# Side-chain replacements in a helical minibinder against a DUF2846 protein

The site on this DUF2846 domain-containing protein from Haliscomenobacter poses a mixed chemical problem. Aromatic side chains on its loops lie close to charged ones, so a binder has to cover nonpolar surface while accommodating groups that are costly to remove from water.

Target sequence: MLKYSFFVGLLLLFSAGENAEKATFVLYRGREFLGHAYEIKFNNHLVATIETNSFIEVVITPGKINIEASAFRGTKKTLTVTAEAGQVYFVKAYEEIDFWDHYLVMHLMDAEKAKKEVKKCLEIKVAKQPD

Starting binder, 64 residues: MSELERELEALRRGFEESQAKITRSFVEFVRRNGGATEEDLENFVDVTRNNTSRYAERLRKALQ

The two are predicted to dock like this:
Amino acid sequence: MLKYSFFVGLLLLFSAGENAEKATFVLYRGREFLGHAYEIKFNNHLVATIETNSFIEVVITPGKINIEASAFRGTKKTLTVTAEAGQVYFVKAYEEIDFWDHYLVMHLMDAEKAKKEVKKCLEIKVAKQPD
Amino acid sequence: MSELERELEALRRGFEESQAKITRSFVEFVRRNGGATEEDLENFVDVTRNNTSRYAERLRKALQ
Repeated sequence: MLKYSFFVGLLLLFSAGENAEKATFVLYRGREFLGHAYEIKFNNHLVATIETNSFIEVVITPGKINIEASAFRGTKKTLTVTAEAGQVYFVKAYEEIDFWDHYLVMHLMDAEKAKKEVKKCLEIKVAKQPD
Repeated sequence: MSELERELEALRRGFEESQAKITRSFVEFVRRNGGATEEDLENFVDVTRNNTSRYAERLRKALQ
């Protein structure tokens, strides 16, 4: 199996660098009567489908983070955050309906207020965290 | 029919479509949950106000 020699070389290259401390995002939806499910991507990596009264926790490399929410055949919305290492960001999401469209609006929340609201939500486990 | 009249009619249909969906969604939510809390009612009012405000702004632009 020739792949072992190849991996040894790559491991030495990676061990020379420093790893950055991660940033954490808590994205949540409150109890709302508009009940479409939305796919959530962080930097084009699908992390979960979020429903009402739920939250996800996403750990990601600091820097420019693009959060995208989309419904099947619906308009997608994006929130961009410049995330710092060791910081925790709270994002509140809610559905809007406009004419024949529906989409998920997202905005940063004050951590004290968001923590109180997140306590009411059910956690959806993220199967594969983004890099 | 004038271009303005066509635009106003399109805005009316869009507003009525979104409001009908909002109202239907709330009735279904109440049925599924066996009721609504005061917070649920406030959410319905907020969503309805936002829809109405968006419509009013579009009307304002069309009339000016």

Binder helix 1 runs past target F33, I97, F99 and W100, while helix 2 also meets target F33 and supplies partners for target R31, E96 and D98. All structures and binding changes here are computed, and none has been measured. Each variant is made from the running best, initially the starting binder.

## 1. S25A and S53D

S25 in helix 1 lies against target F33, while S53 in helix 2 has no lasting contact. With S25A and S53D, the binder is predicted to bind more strongly than the starting design and becomes the running best. A25 still meets target F33, and D53 stays off the interface. A methyl group may suit the ring better than a hydroxyl, although neither replacement is tested alone.

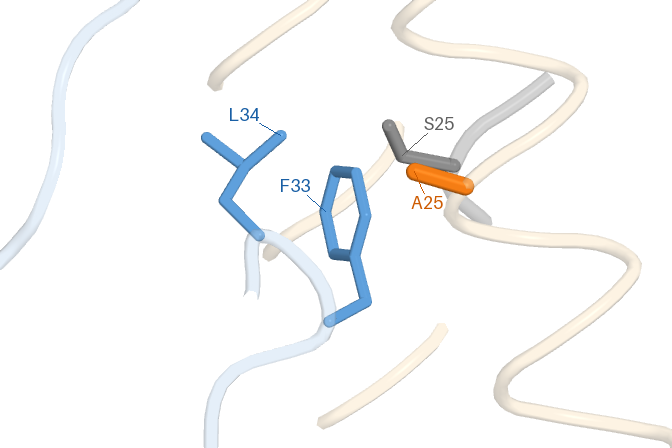
S25A beside target F33 and L34, with the old side chain gray, the new one orange and target residues blue. The close-ups each come from a single predicted structure, whose polar contacts are dashed; the discussion ignores those that don't recur across predictions.

## 2. E17P and N33D

In helix 1, E17 now lacks a steady partner and N33 only grazes target R31. Compared with the running best, the binder carrying E17P and N33D shows a predicted loss of affinity. D33 forms a salt bridge with target R31, but proline, which cannot donate a backbone hydrogen bond, may disturb the helix enough to outweigh it.

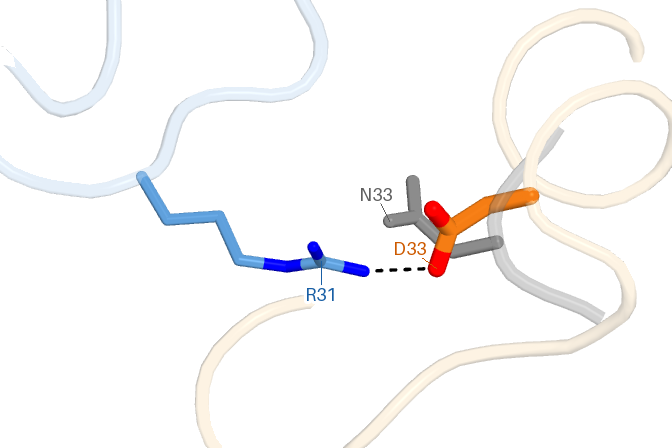
N33D beside target R31.

## 3. E7Y and S18I

In helix 1, E7 makes no regular contact and S18 rests against target F99. According to the prediction, E7Y and S18I make the binder much worse at holding the target. Y7 finds no partner, and I18 reaches target F99 and W100, while binder I22 loses target I97. The branched isoleucine may crowd a space better suited to serine.

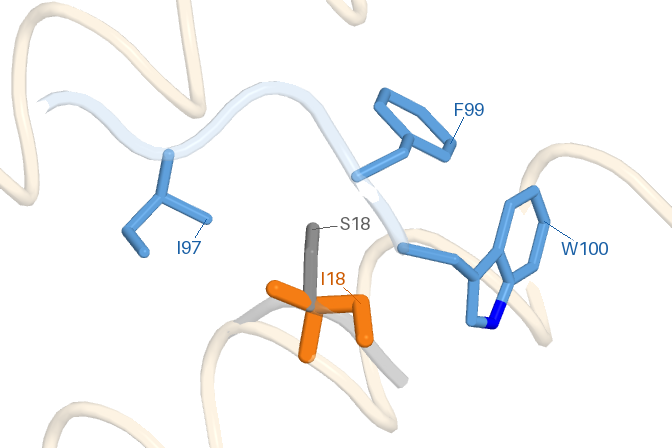
S18I with target I97, F99 and W100.

## 4. F29Y and R54V

F29 in helix 1 covers target R31, E32 and F33. R54 in helix 2 forms salt bridges with target E96 and D98 and a hydrogen bond with target Y103. F29Y with R54V appears highly detrimental to modelled binding. Y29 hydrogen-bonds to target R31, and V54 touches target D98 and F99. Losing the arginine's charge beside the acids is a plausible cause, though it is not isolated.

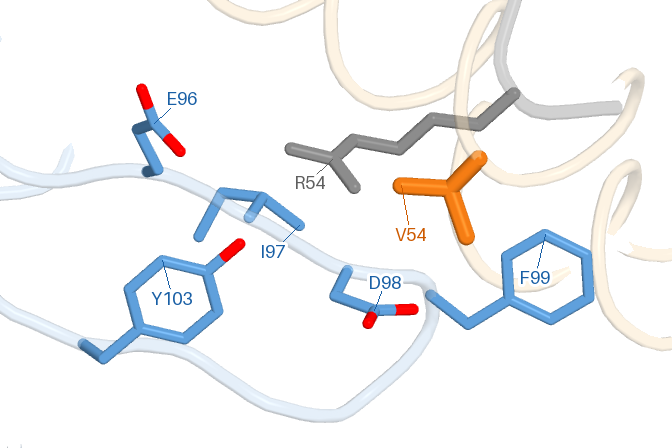
R54V with target E96, I97, D98, F99 and Y103.

## 5. F29P and D40T

F29 lies along the target's R31–F33 loop, and D40 in helix 2 pairs with target R31. If F29P and D40T are made, binding is expected to be far poorer. No reliable bound arrangement emerges, so new contacts are unknown. The pair removes a ring and a complementary charge, and proline probably distorts helix 1.

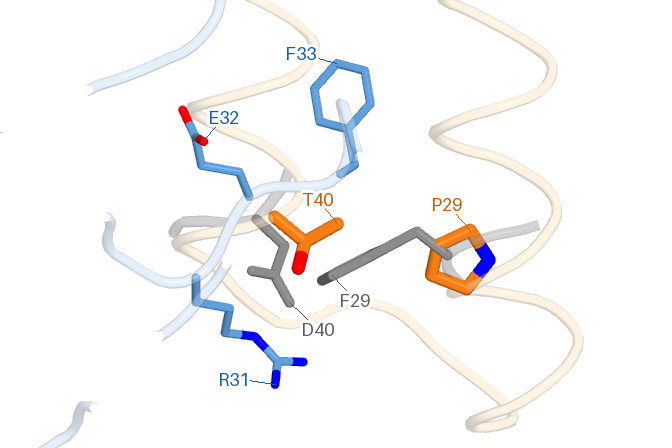
F29P and D40T laid onto the earlier design's pose, with target R31, E32 and F33.

## 6. I22L and R58H

I22 in helix 1 touches target F33 and I97, while R58 in helix 2 pairs with target D98 and leans on target F99. With I22L and R58H, the binder is predicted to bind far more weakly than the running best. Its placement is uncertain. Histidine, shorter and mostly neutral, is unlikely to preserve the salt bridge, and leucine may fit differently.

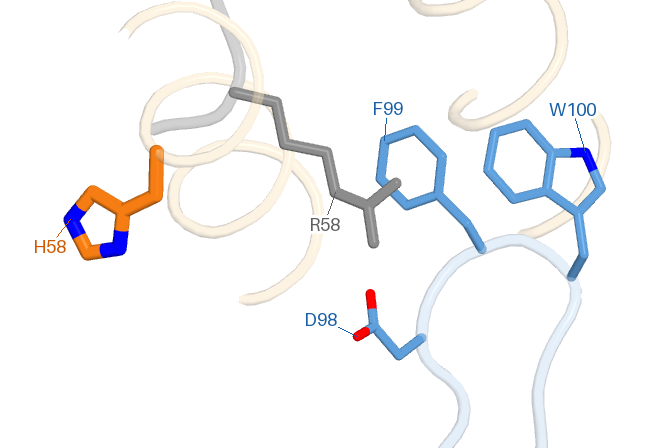
R58H with target D98, F99 and W100.

## 7. A10W and F29Y

In helix 1, A10 just brushes target W100, and F29 covers target R31, E32 and F33. The binder carrying A10W and F29Y shows a computed gain in affinity and becomes the running best. W10 lies against target F99 and W100, while Y29 keeps target F33 and hydrogen-bonds to target R31. Burial of aromatic surface by the broad indole could explain the gain, but tyrosine may also contribute.

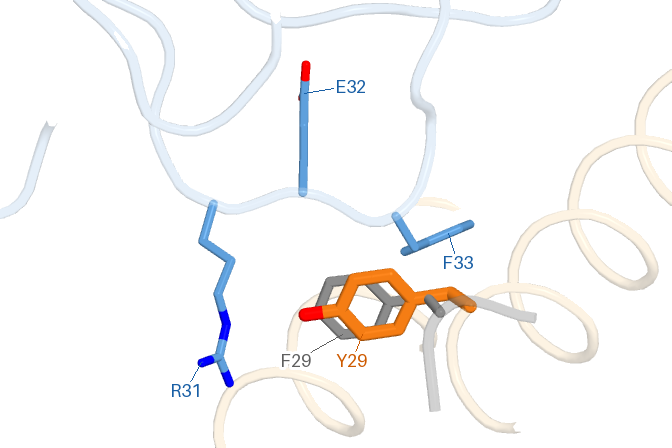
F29Y with target R31, E32 and F33.

## 8. F26H and Y29V

F26 and Y29 in helix 1 both contact target F33, and Y29 also bonds to target R31. According to the prediction, F26H and Y29V make the binder much worse at holding the target. The complex cannot be modelled with confidence. A more polar ring and a smaller side chain probably weaken the nonpolar enclosure around target F33.

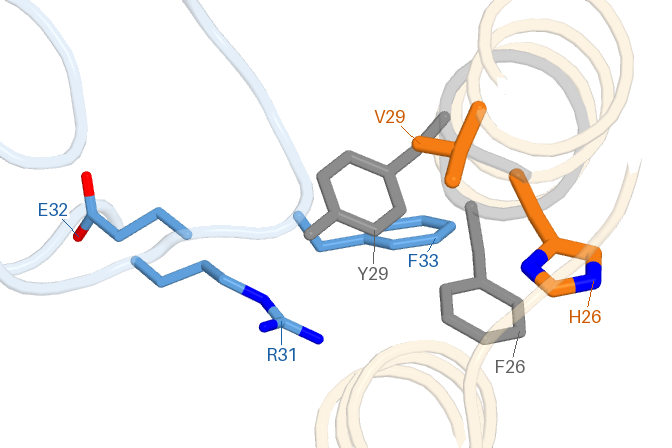
Y29V and F26H with target R31, E32 and F33.

## 9. I22L and R58Y

Binder I22 spans target F33 and I97, and R58 engages target D98 and F99. I22L with R58Y appears strongly detrimental to predicted binding. L22 trades target F33 for target L34, Y58 offers target D98 a hydrogen bond in place of a salt bridge, and binder W10 loses target F99. Both the missing charge and the shifted packing may matter.

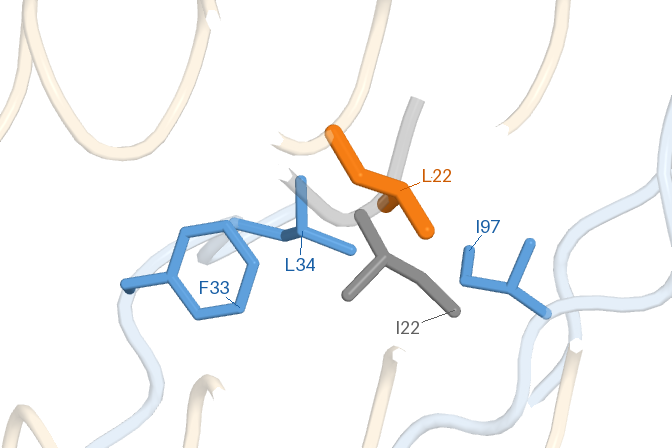
I22L with target F33, L34 and I97.

## 10. W10A and D40E

Binder W10 covers target F99 and W100, and D40 pairs with target R31. If W10A and D40E are made, binding is expected to be poorer. E40 retains the salt bridge, whereas A10 holds no lasting contact. The missing indole is the likelier cause, although the longer acid could carry its own cost.

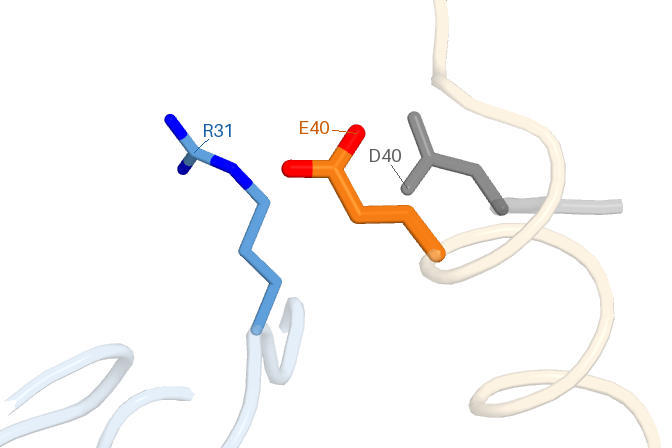
D40E beside target R31.

## 11. Y29F and R58M

Binder Y29 meets target R31 and F33, while R58 meets target D98 and F99. With Y29F and R58M, the binder is predicted to bind far more weakly than the running best. F29 recovers its earlier loop contacts, and M58 still touches target F99 but cannot form the salt bridge. This suggests that nonpolar contact alone is insufficient at position 58.

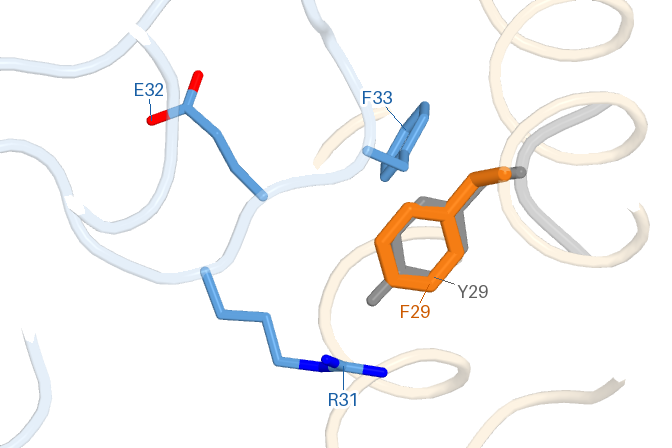
Y29F with target R31, E32 and F33.

## 12. Y29F and N50R

Binder Y29 bonds to target R31 and touches target F33, while N50 in helix 2 currently has no steady partner. The binder carrying Y29F and N50R shows a predicted gain in affinity and becomes the running best. F29 again lines the loop, and R50 forms a salt bridge with target E96. Since variant 11 shares Y29F, the contrast arises at positions 50 and 58, probably from charge pairing with the acidic strand.

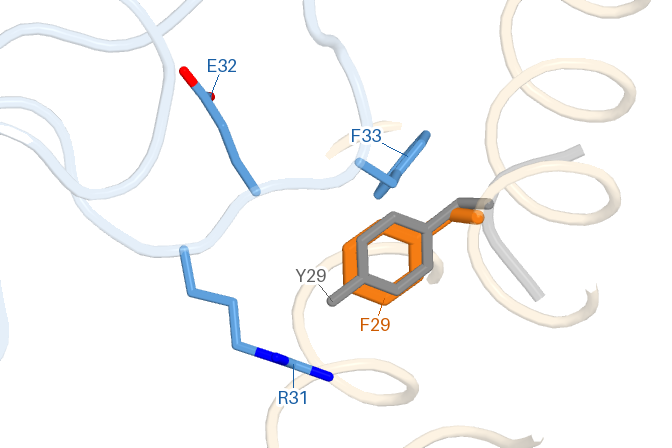
Y29F alongside target R31, E32 and F33.

## 13. L11R and F29I

In helix 1, L11 touches target F99, and F29 covers target R31, E32 and F33. According to the prediction, L11R and F29I make the binder much worse at holding the target. R11 finds no stable partner, and I29 retains only target F33. Thinner packing against both loops is a likely reason.

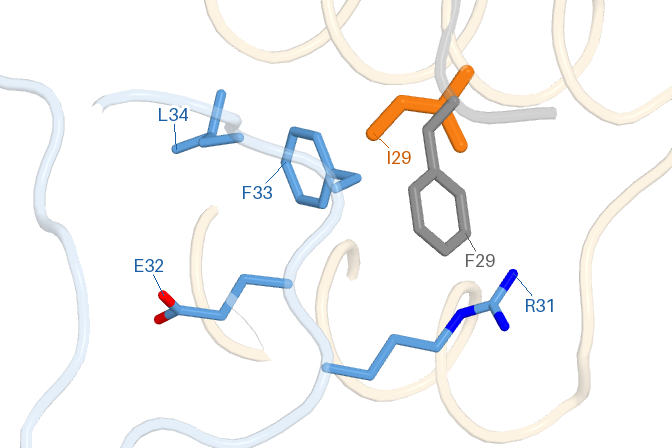
F29I with target R31, E32, F33 and L34.

## 14. R54E and R58M

Binder R54 pairs with target E96 and D98 and bonds to the backbone of target I97, while R58 engages target D98 and F99. R54E with R58M appears severely detrimental to computed binding. No dependable pose is found. Removing both positive charges and presenting a carboxylate to the acids probably turns attraction into repulsion.

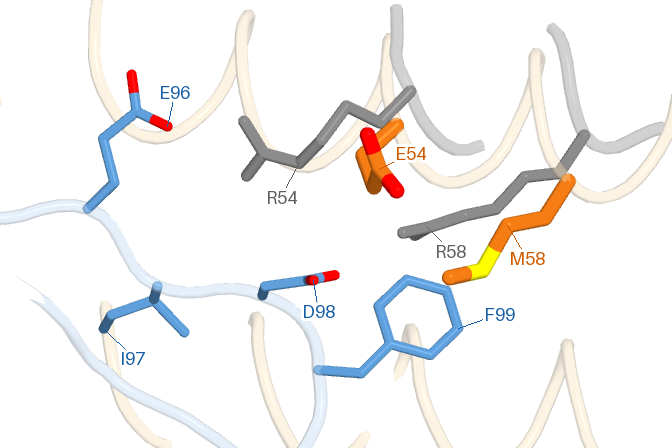
R54E and R58M with target E96, I97, D98 and F99.

## 15. G14M and R50H

G14 in helix 1 skims target F99 and W100, and binder R50 pairs with target E96. If G14M and R50H are made, binding is expected to be far poorer. M14 contacts both rings, but binder L11 and S18 lose contacts, and H50 exchanges the salt bridge for a hydrogen bond. Crowding, lost charge or both may be responsible.

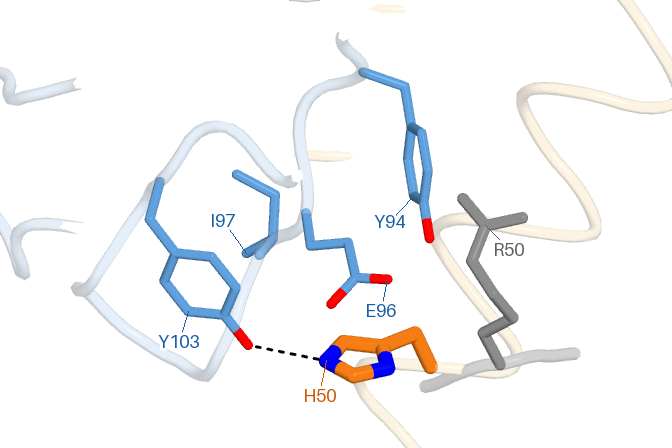
R50H with target Y94, E96, I97 and Y103.

## 16. F15Y and R54I

F15 in helix 1 scarcely reaches target F99, while binder R54 engages target E96, I97 and D98. With F15Y and R54I, the binder is predicted to bind more weakly than the running best. Y15 remains peripheral. I54 still touches both acids but gives up the salt bridges and backbone hydrogen bond, which probably accounts for the decline.

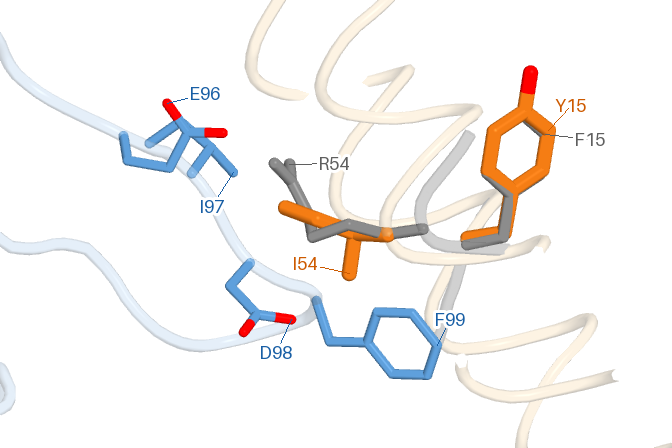
R54I and F15Y with target E96, I97, D98 and F99.

## What the target asks of a binder

Variant 12 is the best overall, carrying A10W, S25A, N50R and S53D, and it is predicted to bind far better than the starting design.

Final sequence: MSELERELEWLRRGFEESQAKITRAFVEFVRRNGGATEEDLENFVDVTRRNTDRYAERLRKALQ

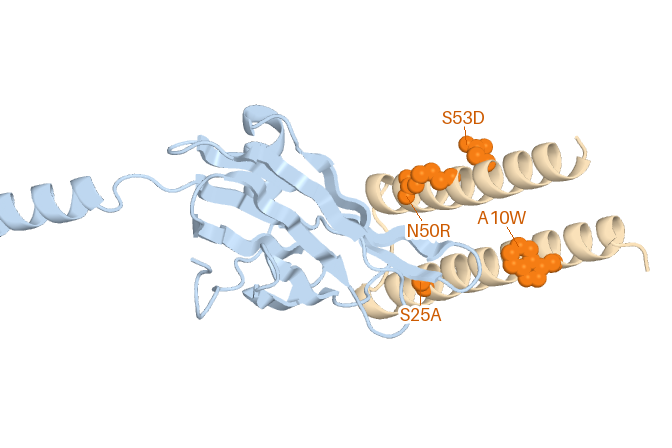
The final complex, with the target pale blue, the binder pale orange and side chains that differ from the start as orange spheres.

The predictions favor arginines at binder positions 50, 54 and 58, facing target E96 and D98, and an acid at 40 opposite target R31. Around target F33, they favor a nonpolar enclosure of I22, A25, F26, F44 and V47, with an aromatic ring at 29. Near target F99 and W100, they favor W10 and L11, with small residues at 14 and 18.

They disfavor removing or reversing the arginines' charges, putting proline in helix 1, adding bulk at 14 or 18, and losing the ring at 29. Because replacements come in pairs, these preferences for individual positions remain inferences.